Q: The target is a BLUF domain-containing protein from Alphaproteobacteria: MSVYRAIYSSRPFGFDSNTLSSILIHAKHANPKVGITGALICREDVYLQLLEGPEDAVKTAIERIRRDDRHVEFQLHVEHVVPARLFGKWAMLHDPAVTWIWSRSEVADDAVERTTPDEVTGFFLSLRDKMDAPGSEMND
The starting nanobody, numbered sequentially, is: DVQLQASGGGSVQAGGSLRLSCVASQNVSDFKTMGWYRQVPGSQRERVALIGKSRTSYAGSVEGRFTISRDNAKNSIYLQMNNLKPEDSAVYYCRARYRRAYWGQGTQVTVSS

The predicted pose of the binder on its target:
């Protein structure tokens, strides 16, 4: 069974802790039901999310996310079939952006939009590697 | 090429108000988002307010005091700044995204205690 992966970025619009909590709660309950796993890296000025699962489920989720007006400047960076899941253990792993990917000035000046598919995938590989390290830093 | 002209900065005492304006060289309805950012020398440029098609958002430090608005007829966005505090002193920049980000020149806001 093939796995479909999508990675998108966007800018939170009306960001608050209630919105983030709602997104995470929904993902942890809904994703297992449709076979989606993934990770969300978020900061008050940027969302970066990886979704993996059945192609029709991931595409449906992406279209719902694209139409959501609680964020702007949606951009799909990666969309393709892959041989294996990167985050198969997590309905939605959450990273509160403690890794400093971009400065606020860089995000405002299109750094996210200029990121290549390999670079954005690399951010998620680094996150996965940190979650595999010995310790108690998991957020699932 | 998109040009943005910001104006309305100045000096005001704490508790006062200012209104910033940003005029775009093309229809403001063409931008997915527009907004205001501010920067104190030596710091990162930070988002103050955004306006999209149907929503606005604000930095927590200015919520309830600042209001962003859009006037399509005048090709402009505005930032109404009320109850100004000394920590609001900064250079304010308008930003619009049309295929990429465009910035106006800054306008200085100085709030004295």
């Amino acid at each position: 069974m093939s796995v479909y992966r999508a990675i998108y970025s966007s800018r939170p619009f009306g960001f608050d802790s209630n919105t983030l909590s709602s997104i995470l709660i929904h993902a942890k309950h809904a994703n297992p039901k449709v076979g989606i796993t993934g990770a969300l890296i978020c900061r008050e000025d940027v969302y970066l999310q990886l979704l993996e699962g059945p192609e029709d489920a991931v595409k449906t989720a992406i279209e719902r996310i694209r139409r959501d007006d609680r964020h702007v400047e949606f951009q799909l960076h990666v969309e393709h079939v892959v041989p294996a899941r990167l985050f198969g253990k997590w309905a939605m792993l959450h990273d509160p952006a403690v890794t400093w990917i971009w400065s606020r000035s860089e995000v405002a000046d299109d750094a996210v939009e200029r990121t290549t598919p390999d670079e954005v995938t690399g951010f998620f590989l680094s996150l996965r590697d940190k979650m595999d390290a010995p310790g108690s830093e998991m957020n699932d | 090429d998109v040009q943005l002209q910001a104006s309305g900065g100045g000096s005001v005492q704490a508790g006062g108000s200012l209104r910033l304006s940003c005029v775009a060289s093309q229809n403001v309805s063409d931008f997915k988002t527009m907004g205001w950012y501010r920067q104190v020398p030596g710091s990162q440029r930070e988002r103050v307010a955004l306006i999209g098609k149907s929503r606005t958002s604000y930095a927590g430090s200015v919520e309830g005091r600042f209001t962003i608005s859009r006037d399509n007829a005048k090709n402009s966005i505005y930032l109404q700044m009320n109850n100004l505090k000394p920590e609001d002193s900064a250079v304010y920049y308008c930003r619009a995204r049309y295929r990429r980000a465009y910035w106006g020149q800054g306008t200085q806001v100085t709030v004295s205690s």

A: All structures and binding effects here are computed predictions, not measurements.

Q: Say whether Leu50Tyr, in the binder's CDR2, raises predicted binding.

A: It doesn't; it lowers it. Leu50 rests against the target's Phe13, and with tyrosine the model finds no reliable placement for the binder. The larger, rigid ring may fit poorly there.

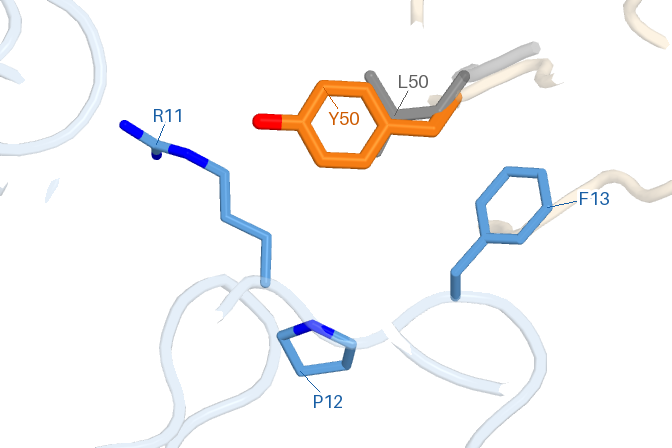
Leu50Tyr near the target's Arg11, Pro12 and Phe13, with the old side chain gray, the new one orange and target residues blue. Throughout, dashed lines are the polar contacts of just the one model drawn; the text counts only contacts that most of the models share.

Q: Determine whether predicted binding rises after Thr33Ser in CDR1.

A: Yes, it rises. Threonine touches the target's Val72 and hydrogen-bonds to Glu73. Serine keeps both interactions and also nestles against Glu73, so shedding a methyl group may allow a closer fit. This design becomes the template.

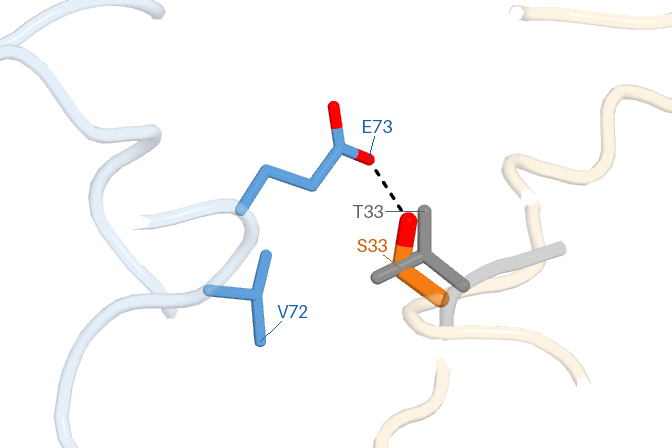
Thr33Ser beside the target's Val72 and Glu73.

Q: Does Leu50Ile favour binding or disfavour it?

A: It is predicted to disfavour it. Isoleucine still meets the target's Phe13, but the binder's Arg55 loses its hydrogen bond to the backbone of target Asp69. Branching nearer the main chain may shift CDR2.

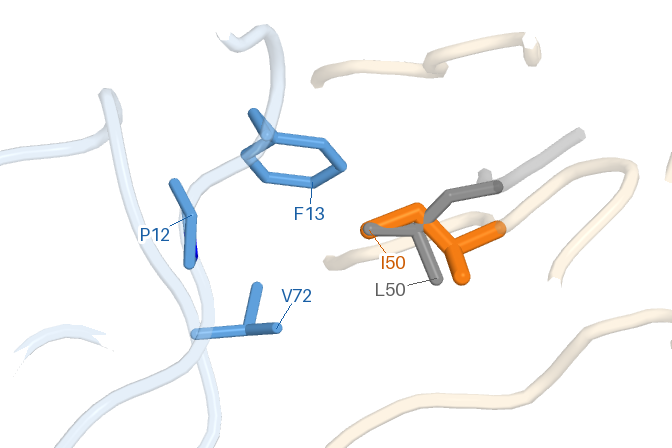
Leu50Ile beside the target's Pro12, Phe13 and Val72.

Q: Would Leu50Tyr help or hurt now that the template has Ser33?

A: Hurt, and badly, the model suggests. Leucine's contact with the target's Phe13 again gives way to an uncertain binding arrangement, so Ser33 does not rescue tyrosine.

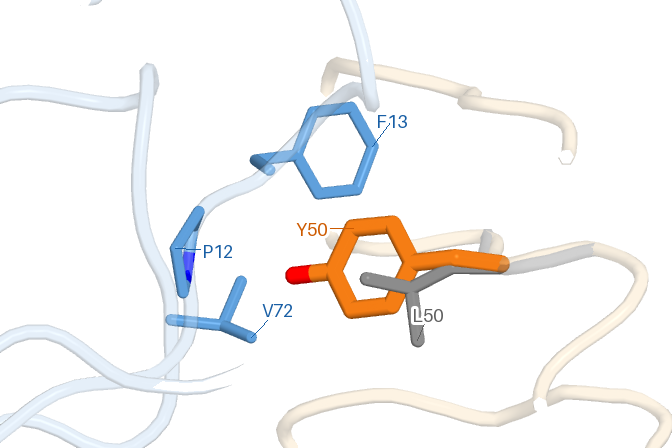
Leu50Tyr laid onto the earlier design's pose, with the target's Pro12, Phe13 and Val72.

Q: Evaluate how Ser33Ile compares with the template.

A: It probably underperforms by a wide margin. Isoleucine lacks the hydroxyl that bonds to the target's Glu73 and adds bulk beside Val72. No dependable complex emerges, which fits a preference for something small and polar here.

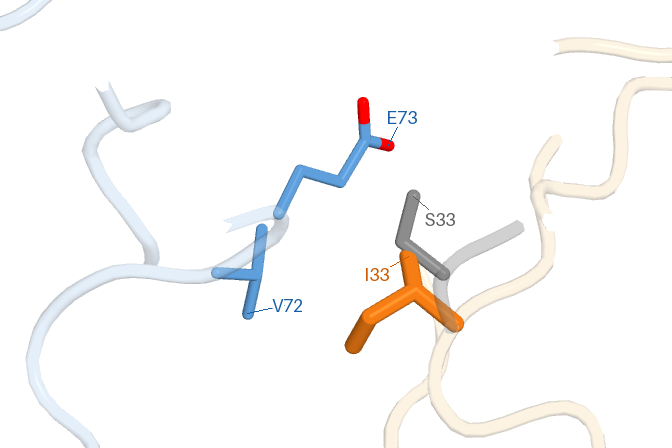
Ser33Ile beside the target's Val72 and Glu73.

Q: What happens if we combine Ser33Asn with Ser54Asn, Arg55Ala and Thr56Ser in CDR2?

A: Predicted binding gets much weaker, and the binder's placement becomes uncertain. Ser54 and Thr56 only graze the target, but Arg55 lies against its Phe13 and forms a salt bridge with its Asp69. Losing that arginine could be costly, as could enlarging Ser33; their effects cannot be separated.

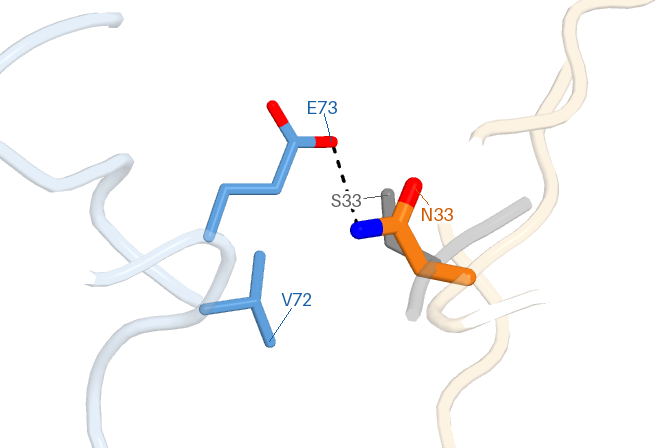
Ser33Asn beside the target's Val72 and Glu73.

Q: Say whether Ile51Tyr and Ser57Lys, with Arg95Tyr and Ala101Met in CDR3, raise predicted binding.

A: They don't; they lower it sharply, leaving no trustworthy docking. In the template, Ile51 brushes the target's Phe13, Ser57 bonds to its Gly14 backbone, and Ala101's backbone bonds to its Asp110. Arg95 forms salt bridges with target Glu73 and Asp110, which tyrosine cannot do. That loss is a plausible cause, though the other mutations may contribute.

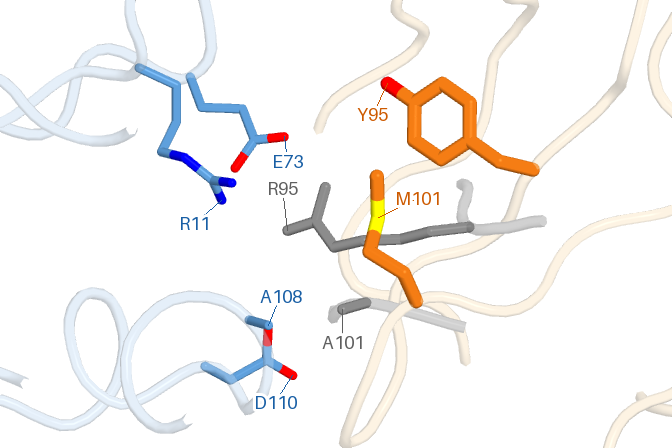
Arg95Tyr and Ala101Met with the target's Arg11, Glu73, Ala108 and Asp110.

Q: Determine whether predicted binding rises after Leu50Met.

A: No, it stays about flat. Methionine keeps the contact with the target's Phe13 and also reaches Val72. A flexible hydrophobic chain seems acceptable here, but the extra contact brings no clear gain, so Leu50 stays.

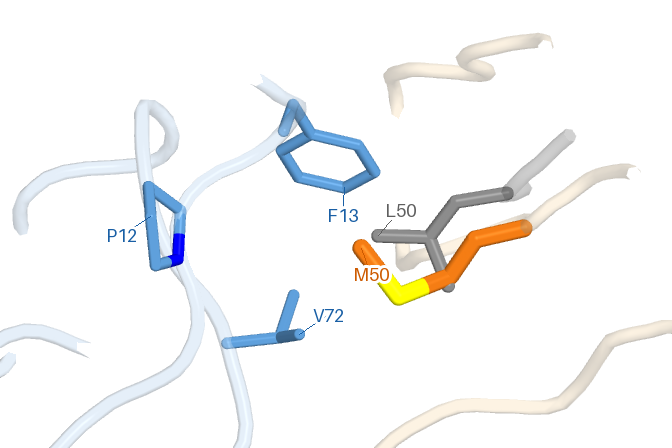
Leu50Met beside the target's Pro12, Phe13 and Val72.

Q: Does Thr56Asp favour binding or disfavour it?

A: Neither, the prediction suggests. Both side chains merely skim the target's Phe13, which may be why the new charge matters little. The binder's Arg47 loses a hydrogen bond to the backbone of target Glu44 without evident cost. Thr56 is kept.

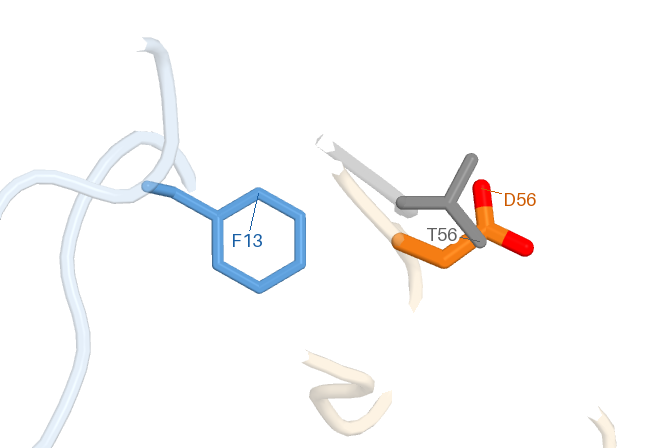
Thr56Asp near the target's Phe13.

Q: Would Arg97Trp, in CDR3, help or hurt the interaction?

A: It is expected to help. Arginine forms salt bridges with the target's Glu73, Asp110 and Glu113, but also sits near its positive Arg11. Tryptophan gives up those bridges and lies against Glu73 and Gln75. Its broad ring and the relief of charge repulsion may outweigh the loss, especially as the binder's Arg95 still pairs with those acidic residues.

Framework contacts shift too: the binder's Arg45 gains a salt bridge to target Asp109, while Gln44, Arg45 and Arg47 lose hydrogen bonds to the target. This becomes the template, carrying Ser33 and Trp97.

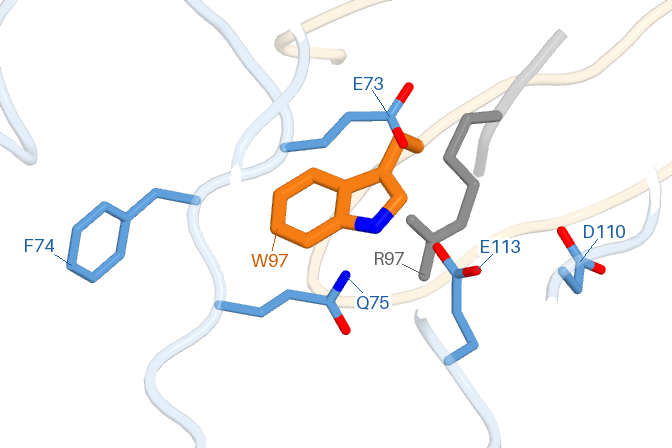
Arg97Trp among the target's Glu73, Phe74, Gln75, Asp110 and Glu113.

Q: Evaluate how Ala101Arg compares with the template.

A: It probably matches it. Alanine touches the target's Glu113; arginine does too, and adds a salt bridge to Asp110. However, the binder's Ser33 loses its hydrogen bond to target Glu73, and its Trp103 loses contact with Asp110. Gains and losses may cancel, and the template stands.

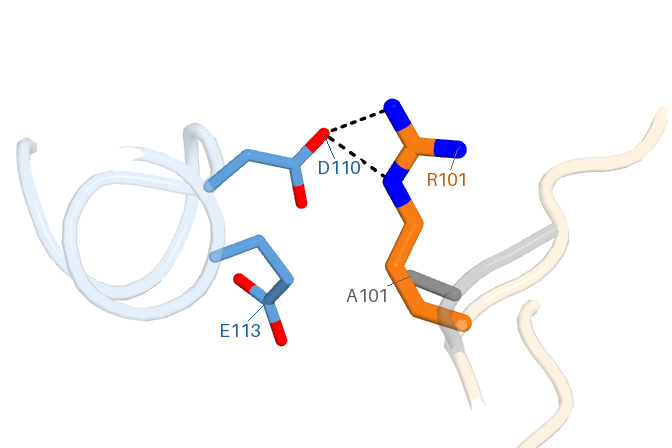
Ala101Arg beside the target's Asp110 and Glu113.

Q: What happens if we go with Lys32Arg, Ser33Asn, Ser57Ala and Ala101Pro?

A: Modelled binding gets far weaker, with no credible binding arrangement. In the template, Lys32 and Ser33 lie by the target's Val72, Ser57 by Phe13 and Ala101 by Glu113. Asparagine may crowd position 33, or proline may distort CDR3, but neither is tested alone.

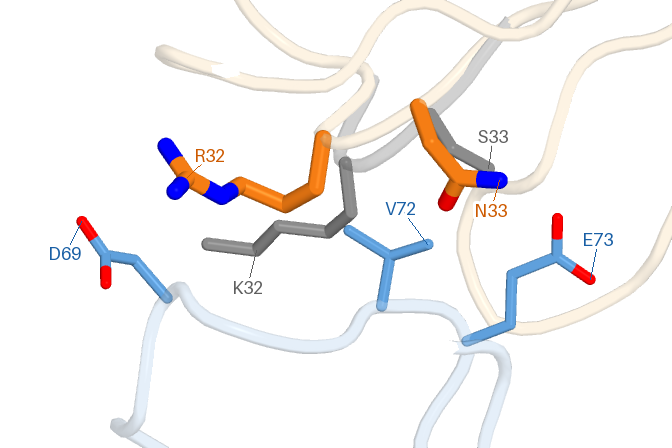
Ser33Asn and Lys32Arg laid onto the earlier design's pose, with the target's Asp69, Val72 and Glu73.

Q: Say whether Gly52Phe, Thr56Ser, Ser57Gly and Arg95Leu raise predicted binding.

A: They don't; they lower it greatly, and the model cannot place the binder reliably. Leucine cannot replace Arg95's salt bridges to the target's Glu73, Asp110 and Glu113. The other mutations reshape CDR2 around target Phe13, so the cause could lie in either region.

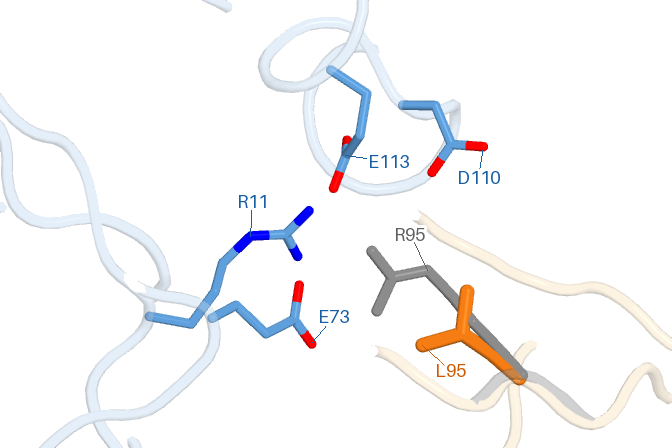
Arg95Leu laid onto the earlier design's pose, with the target's Arg11, Glu73, Asp110 and Glu113.

Q: Determine whether predicted binding rises after Gly52Ala, Ser57Trp, Arg95Glu and Ala101Lys.

A: No, it falls steeply. Ala52 and Trp57 both meet the target's Phe13, and Lys101 forms salt bridges with its Glu73 and Asp110, though close to its Arg11. But Glu95 puts a negative charge beside target Glu73, where arginine supplied an attraction. The binder's Ser33 also loses its bond to Glu73. The charge reversal is a likely contributor, apparently not offset by a lysine nearby.

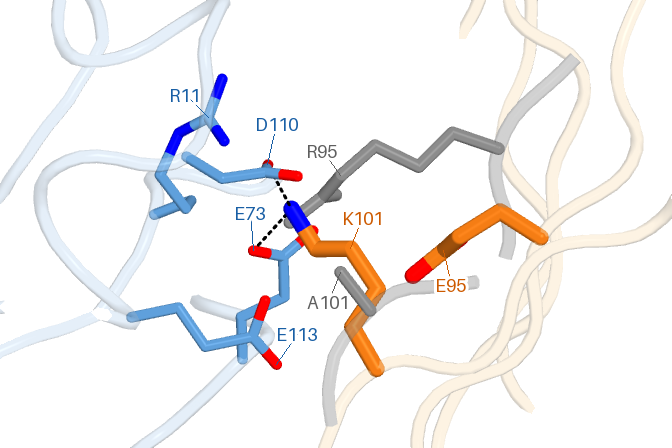
Ala101Lys and Arg95Glu among the target's Arg11, Glu73, Asp110 and Glu113.

Q: Do Gly52His, Ser57Asn, Tyr98Leu and Ala101Arg favour binding or disfavour it?

A: They are predicted to favour it, and all are carried forward. Gly52 hardly reaches the target, whereas histidine fits against its Phe13, Asp69 and Val72 and hydrogen-bonds to Asp69. Asn57 keeps serine's contact with Phe13, and position 98 makes no lasting contact either way. Arg101 again pairs with target Asp110.

Elsewhere, the binder's Arg47 gains hydrogen bonds to the backbone of target Pro12 and Phe13, while Ser33 loses its bond to Glu73 and Arg45 its bridge to Asp109. A polar ring suits the mixed surface facing position 52, but the gain belongs to the combination; Ala101Arg alone makes no clear difference.

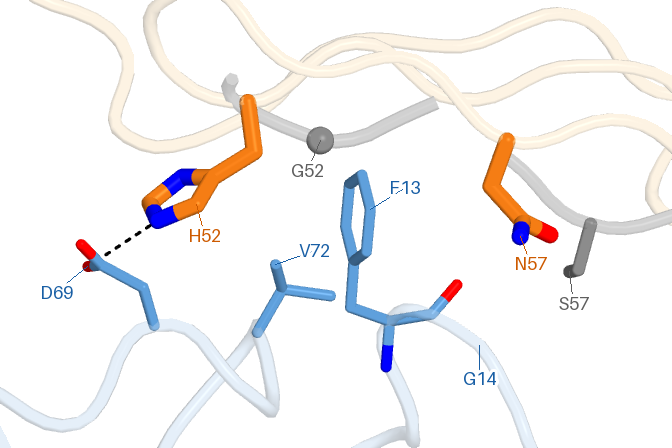
Gly52His and Ser57Asn with the target's Phe13, Gly14, Asp69 and Val72.

Q: Which design is best overall?

A: That last one, with Thr33Ser, Gly52His, Ser57Asn, Arg97Trp, Tyr98Leu and Ala101Arg. It is predicted to bind far better than the starting nanobody, with a confidently modelled interface.

Its sequence is: DVQLQASGGGSVQAGGSLRLSCVASQNVSDFKSMGWYRQVPGSQRERVALIHKSRTNYAGSVEGRFTISRDNAKNSIYLQMNNLKPEDSAVYYCRAWLRRRYWGQGTQVTVSS

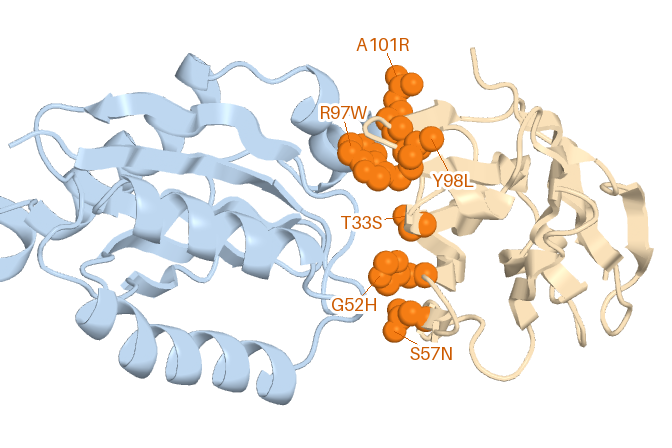
The whole final complex, with the target pale blue, the binder pale orange and side chains that differ from the start as orange spheres.

Q: What does this target want from a binder?

A: The predictions favour CDR2 wrapped around the target's Phe13, Val72 and Asp69. That means leucine or methionine at binder position 50, rather than isoleucine or tyrosine. In the best design, His52, Lys53 and Arg55 provide polar partners for Asp69, while framework Arg47 holds the backbone around Phe13. Position 33 does best with a small serine beside target Val72, and poorly in every design with a side chain larger than threonine.

In CDR3, the predictions favour keeping Arg95 against the target's Glu73, Asp110 and Glu113. Every design replacing it fares much worse, although each carries other mutations too. More positive charge is not automatically better, perhaps because target Arg11 is close: arginine at 101 is neutral on its own, and position 97 prefers tryptophan lying against the target's Glu73 and Gln75.